# Designing a helical minibinder against a starvation-inducible DNA-binding protein

The target was a starvation-inducible DNA-binding protein from the Bacteroidota/Chlorobiota group, a member of the ferritin-like Dps family.

Target sequence: MDIETLNGVSTMEVNIGITEENREKIAEGLSKVLADSYLLYLKTHNYHWNVTGELFHQLHEQFEEQYTELAEAIDEIAERIRAIGFRAPGSFKEFNELTSIEEDVDQPKAKEMVKRLAKANEQVIRTAREALKPANEAEDEATIDLLTERLTVHSKTAWMLRSHLED

Starting binder sequence: SEEDEEEERRRERLLEELIEFLDFFQEELANSTSPENRDLFELDIDVFEILIENAIRALERIRARRAQ

A model of the two together, with the target as the first chain:
Amino acid sequence: MDIETLNGVSTMEVNIGITEENREKIAEGLSKVLADSYLLYLKTHNYHWNVTGELFHQLHEQFEEQYTELAEAIDEIAERIRAIGFRAPGSFKEFNELTSIEEDVDQPKAKEMVKRLAKANEQVIRTAREALKPANEAEDEATIDLLTERLTVHSKTAWMLRSHLED
Amino acid sequence: SEEDEEEERRRERLLEELIEFLDFFQEELANSTSPENRDLFELDIDVFEILIENAIRALERIRARRAQ
């Protein structure tokens, strides 16, 4: 009763059984995962354009599969931020302030591309692991499910990329 | 309900998959000699232990709901 407003304008608030304070902590973690994912998307896309060498065909296709999956994941992460009541960051300036992923300013060869992508996937894992903490504390199962999928994908991708280096 | 039963089965399959990943990364750690690689596999193991705990709790909640 006392949270009901005079004319029902409270319909703008998110009411999913998680406090605004906890939702804000979750959104902060998701925003860092979003920024890392977008920078990883750009890095993977860059390498798809620029890879050369004996493994061109294989890497060209693998990088395309990876950035294509990332594009879908980026939408899912941003929409989860929105669903819990917060604005998703949506500019390169915001991403650069949030991300833990280093941008390239050189033109690495194929083996170095693979090494850098493996490390970048591992950094997304660390960022997503930190984002899991507030989601777990709030029992936000939808966010936990999303982060579970991200962690699984990035762990497999990092492992597969590292396997190329062991040749 | 049928929806709850299907959700329970999906959660059970997820838990099995997560356990397979944990086992896999534990084997990779045991076979690794590089300190850098060992640190990364330890990260993977820590992650999948958390994911398994989450999956178990979610499954327990579904099972409790269905038992009502």

The site was a mostly helical surface. Its middle held I125, L132, I144, T148, L151, T152 and S155. One end carried W159, K119, E122, R162 and E166, and the other carried the acidic E139, E141 and D145. The 68-residue binder faced it with two helices. Throughout, residues numbered above 100 belong to the target and all others to the binder.

All structures and binding effects described here came from computational prediction, not from experiments. At each step, a script made substitutions in the best design so far, called the template, and the variant was compared with it.

## Step 1: F21I and L40F

In the starting design, F21 on helix 1 packed against T152, and L40 on helix 2 lay against E122 and R162. With F21I and L40F together, predicted affinity was far lower, and the template was kept. The variant had no reliable binding pose, so the loss could not be traced to either side chain.

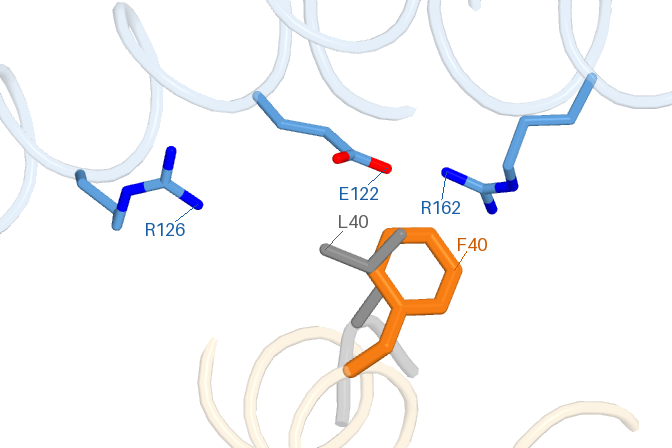
L40F near E122, R126 and R162, with the old side chain in gray, the new one in orange and target residues in blue. Only one of the repeated predictions is pictured each time, with dashes for its possible hydrogen bonds; only those that persist from model to model count as bonds in the text.

## Step 2: R11H and L43V

R11H replaced a helix 1 arginine that formed a salt bridge with D145, and L43V shortened a helix 2 leucine resting on I125 and R126. Computed binding went down sharply, leaving the template unchanged. The model could not place this binder with confidence. Histidine is shorter than arginine and mostly uncharged, and valine reaches less far than leucine, so either could have cost a contact.

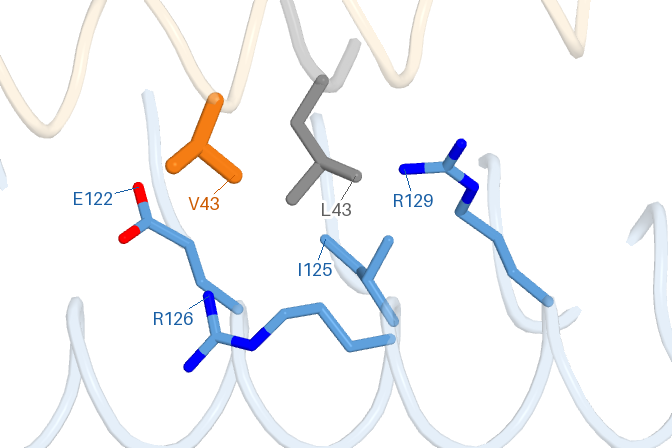
L43V beside target residues E122, I125, R126 and R129.

## Step 3: F21I and I62V

F21I again replaced the ring lying on T152, this time alongside I62V, at a helix 2 position without lasting target contact. Predicted affinity increased greatly, and the variant became the template.

I21 packed against K156, whose long hydrocarbon stem can accommodate an aliphatic neighbor, while V62 still made no steady contact. The shift at position 21 was the more visible explanation, but neither substitution was tested alone. The contrast with step 1 showed that the result of F21I depended on its partner.

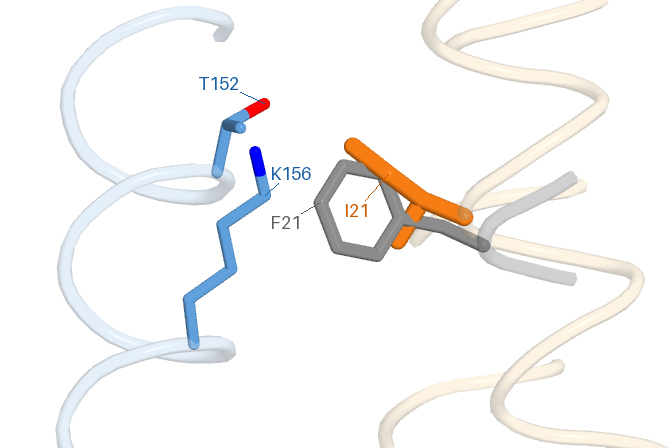
F21I with target residues T152 and K156.

## Step 4: E28N and N37R

E28 on helix 1 was hydrogen-bonded to W159, and N37 on helix 2 to E166. The pair E28N and N37R was predicted to diminish binding severely and was discarded. No dependable pose emerged. Although an arginine might pair with E166, it would also bring positive charge close to R162, one possible reason for the loss.

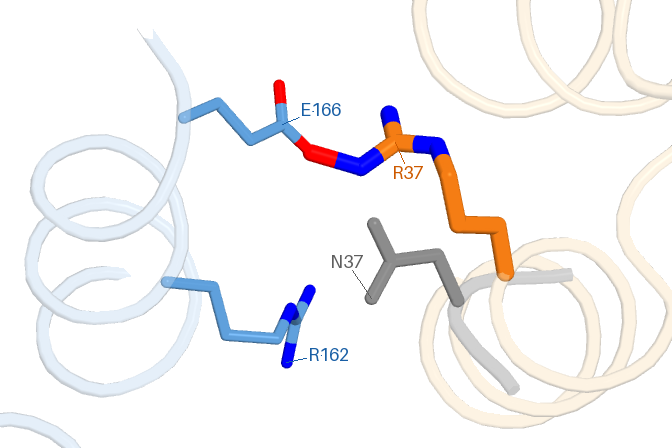
N37R near target residues R162 and E166.

## Step 5: E36D and L40F

E36D shortened a helix 2 glutamate that only grazed K119, and L40F enlarged the leucine on E122 and R162. The predicted effect was strongly positive, and both were carried forward.

D36 formed salt bridges with K119 and R162. F40 kept the leucine's partners and also reached A158 and W159, suggesting that the ring filled this patch more completely. Elsewhere, N37 gained a hydrogen bond to R162, D46 paired with R129, and V47 packed on R129. F41 lost its contact with W159, and D44 its salt bridge with R162. L40F had also been part of the loss in step 1, so its value apparently depended on the surrounding sequence.

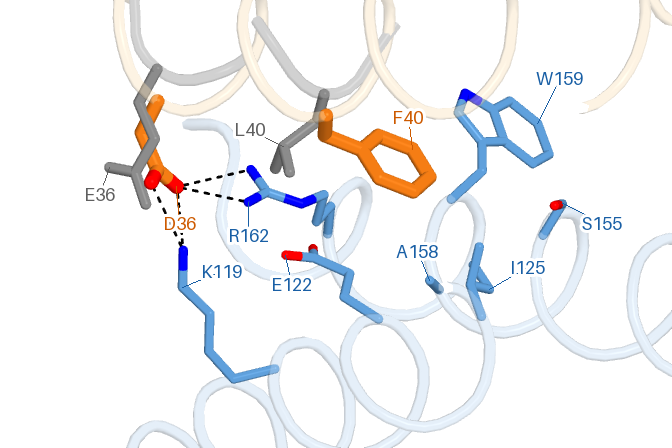
L40F and E36D among target residues K119, E122, I125, S155, A158, W159 and R162.

## Step 6: R10W and D44A

R10 on helix 1 had no persistent target contact, while D44 on helix 2 was now hydrogen-bonded to S155. R10W with D44A was predicted to boost binding, though less than the earlier gains, and the variant became the template.

W10 packed against D145, A44 made no steady contact, and F25 gained packing on W159. The tryptophan may have added useful contact area. Alternatively, removing a carboxylate from beside nonpolar residues may have saved more in desolvation than the hydrogen bond was worth.

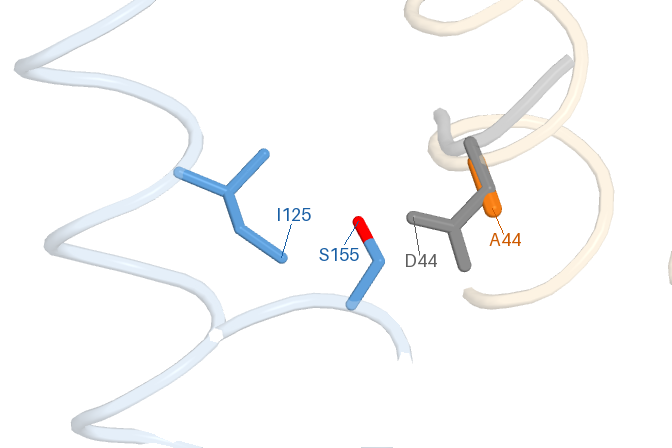
D44A near target residues I125 and S155.

## Step 7: E28D and N54E

E28D shortened a glutamate that now only brushed W159. N54E introduced charge at a helix 2 position that hydrogen-bonded to N136 and packed on I144. Predicted affinity decreased steeply, and the template stayed.

Locally, little looked amiss: D28 hydrogen-bonded to W159, and E54 kept the asparagine's contacts while adding T148. On helix 1, however, L18 left T148 and R11 lost a salt bridge with E141. That shift, or the cost of placing a charge against I144, may have outweighed the new contacts.

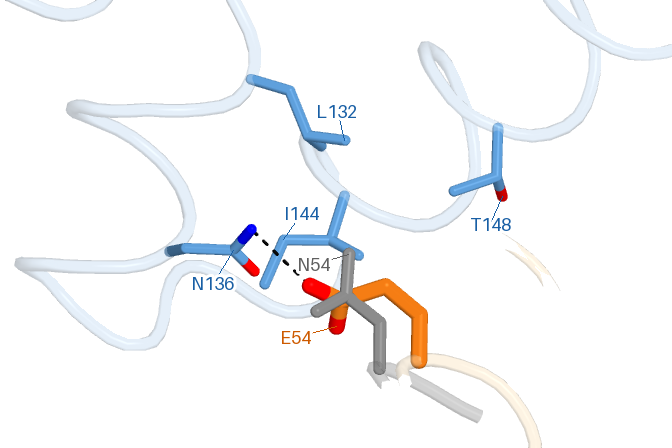
N54E with target residues L132, N136, I144 and T148.

## Step 8: N37D and I50E

N37 was hydrogen-bonded to R162 and E166, and I50 on helix 2 lay just within reach of R129 and L132. N37D and I50E left computed binding about level, and neither was retained.

D37 formed a salt bridge with R162 but sat near the like-charged E166, so attraction and repulsion may have cancelled. E50 paired with R129, packed on L132 and hydrogen-bonded to N136. Exposed polar contacts often yield little because they replace interactions with water.

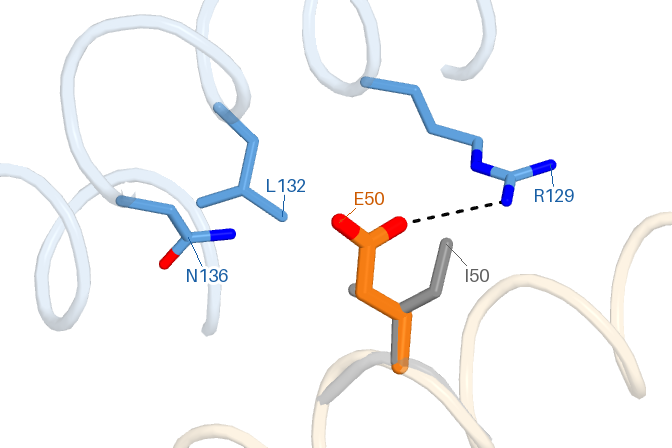
I50E beside target residues R129, L132 and N136.

## Step 9: F25M and F40L

F25M removed the helix 1 ring on S155 and W159, and F40L reversed the substitution against E122, A158, W159 and R162. Predicted affinity fell heavily, so both phenylalanines stayed. The variant lacked a credible pose. Losing aromatic packing around W159 was a plausible cause, although leucine at position 40 had supported a pose in earlier templates.

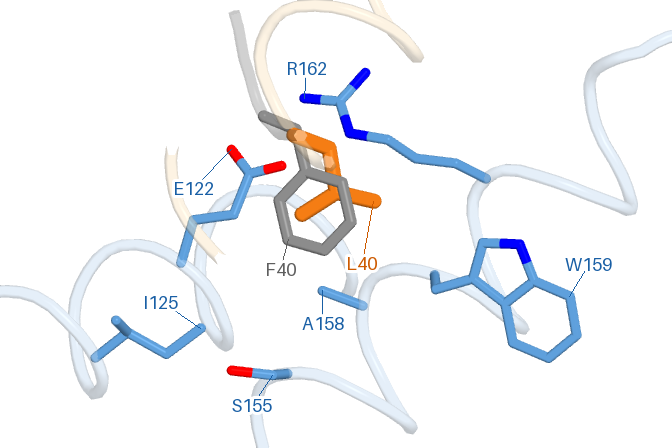
F40L among target residues E122, I125, S155, A158, W159 and R162.

## Step 10: V47I and R57N

On helix 2, V47 packed on R129 and L151, while R57 had only marginal contact with N136. The predicted effect of V47I and R57N was neutral, and the template was kept. I47 additionally reached I125, and N57 had no steady partner. Position 47 seemed to have room for the extra carbon, without evident benefit.

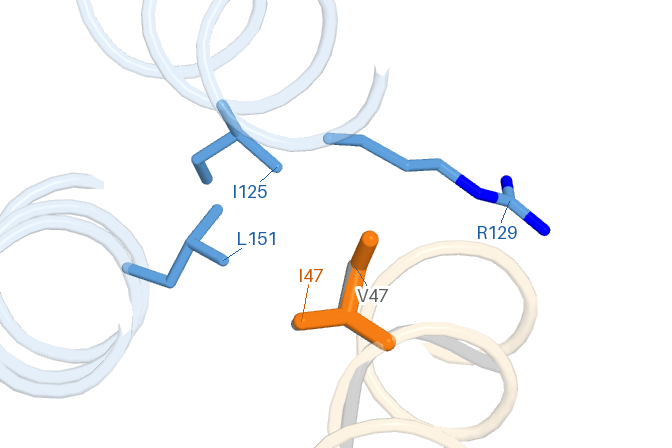
V47I with target residues I125, R129 and L151.

## Step 11: D36E and R57K

D36E lengthened the acid bridging K119 and R162, and R57K replaced the arginine at the fringe of N136. Predicted affinity was essentially unchanged, and the template remained.

E36 kept both salt bridges and also packed on R162, while K57 made no lasting contact. Either acid thus seemed adequate in this background, hinting that the gain in step 5 owed more to F40 than to the shorter acid.

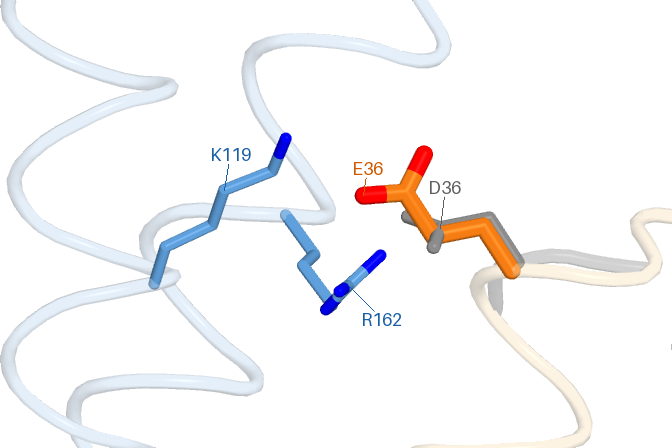
D36E near target residues K119 and R162.

## Step 12: D36N and L51R

D36N neutralized the partner of K119 and R162, and L51R put a charge where a helix 2 leucine packed on T148 and L151. Computed binding dropped a long way, and the variant was set aside. Its placement on the target was uncertain. Burying arginine in the middle of the interface would be costly, but losing the acid could also have contributed.

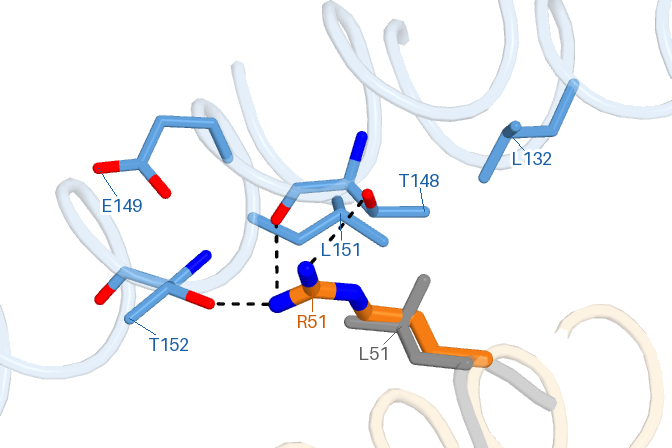
L51R among target residues L132, T148, E149, L151 and T152.

## Step 13: A58L and R61H

Near the end of helix 2, A58 scarcely reached E141, and R61 formed a salt bridge with it. With A58L and R61H, predicted affinity held about steady, so the template was retained.

L58 packed on E141 and I144, H61 hydrogen-bonded to E141, and R57 gained a hydrogen bond to N136. R11 lost its salt bridge with E141. Added packing may have offset weaker charge pairing, or this edge may simply have contributed little.

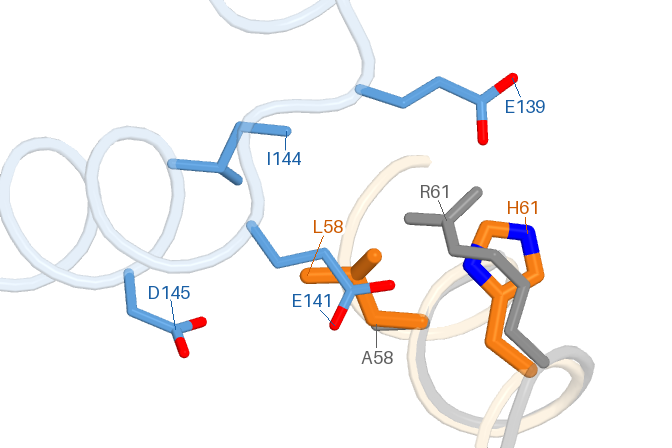
R61H and A58L near target residues E139, E141, I144 and D145.

## Step 14: F25Y and F48Y

F25Y and F48Y each added a hydroxyl to a ring. F25 lay on S155 and W159, and F48, on helix 2, lay on T152 and S155. The predicted effect was strongly negative, and neither was kept.

Y25 held W159 but lost S155, and Y48 only skimmed T152, S155 and K156. R11 lost its salt bridges with E141 and D145, although L43, D46 and I50 gained packing. The hydroxyls probably fitted poorly against the target helix and shifted the binder.

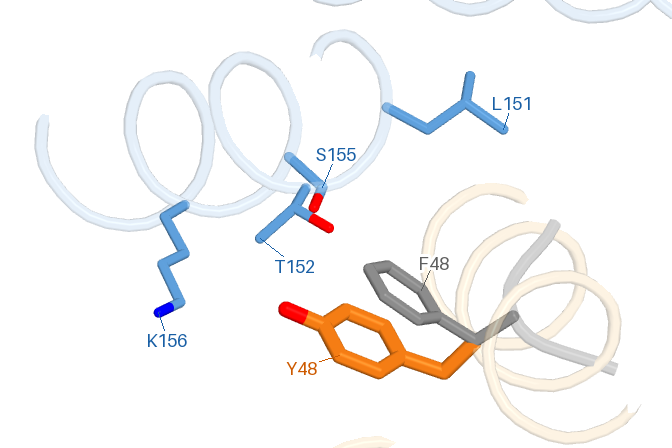
F48Y with target residues L151, T152, S155 and K156.

## Step 15: N37H and A58F

N37H replaced the amide bonded to R162 and E166, and A58F enlarged the alanine at the margin of E141. Computed binding hardly moved, and the template stayed.

H37 hydrogen-bonded to and packed on R162 but lost E166. F58 packed on E141 and I144, and R57 paired with E139. As in step 13, more bulk at position 58 added contact without a net predicted gain.

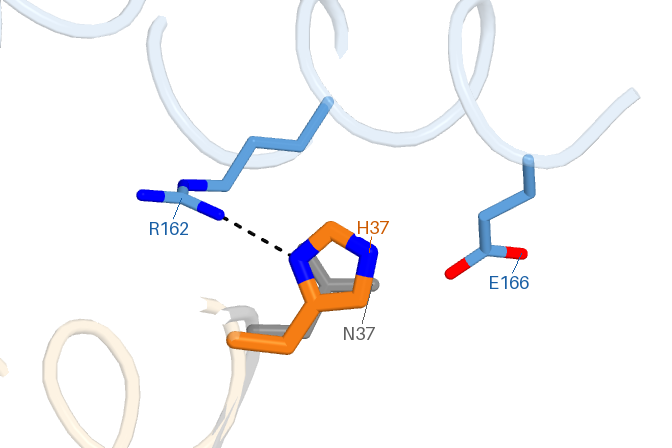
N37H beside target residues R162 and E166.

## Step 16: E7M and L51F

E7M removed a helix 1 charge lying close to the like-charged E141, and L51F enlarged the leucine on T148 and L151. Predicted affinity was much lower, and the template was unchanged. No well-defined pose was found. Since relieving repulsion would be expected to help, crowding by the ring was the likelier cause. Together with step 12, this suggested a snug fit for leucine, though neither step isolated position 51.

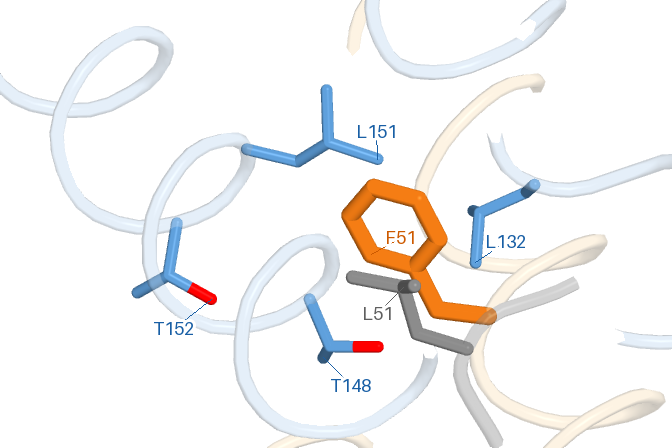
L51F among target residues L132, T148, L151 and T152.

## The resulting design

The best design came from step 6 and carried R10W, F21I, E36D, L40F, D44A and I62V. Its predicted affinity was far higher than that of the start, and its interface was modelled with confidence.

Final binder sequence: SEEDEEEERWRERLLEELIEILDFFQEELANSTSPDNRDFFELAIDVFEILIENAIRALERVRARRAQ

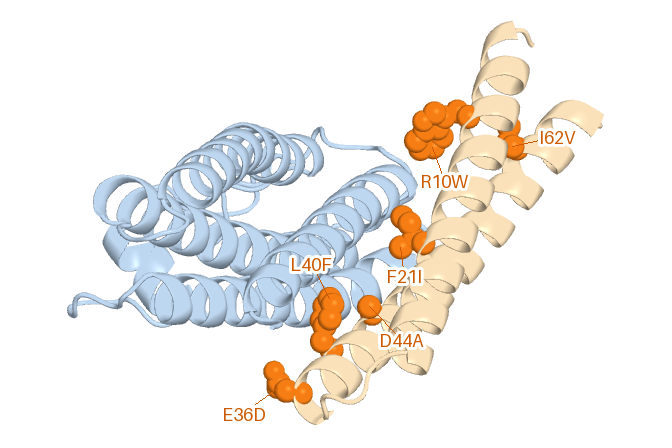
The whole final complex, with the target in pale blue, the binder in pale orange and side chains that differ from the start as orange spheres.

## What the target wants from a binder

The predictions favored a nonpolar core fitted closely to the target's helices. F24, F25 and F40 gathered around W159, F48 lay on T152 and S155, and I21 met K156. Aliphatic L18, L43, V47 and L51 covered I125, T148 and L151, with isoleucine also tolerated at position 47. Alanine at 44 and tryptophan at 10 were favored as a pair.

Around this core, the preferred designs matched the target's charges, with an acid at 36 for K119 and R162, E17 for K156, and R11 for E141 and D145. Neutral amides at 37 and 54 supplied hydrogen bonds. Positions 50, 57, 58 and 61 accepted changes with little predicted effect.

Because substitutions came in pairs, the warnings are tentative. The predictions disfavored variants with charge or an aromatic ring at 51, tyrosines at 25 and 48, a smaller side chain at 43, arginine at 37 or glutamate at 54. Overall, they favored preserving the fit of the core over adding contacts at the rim.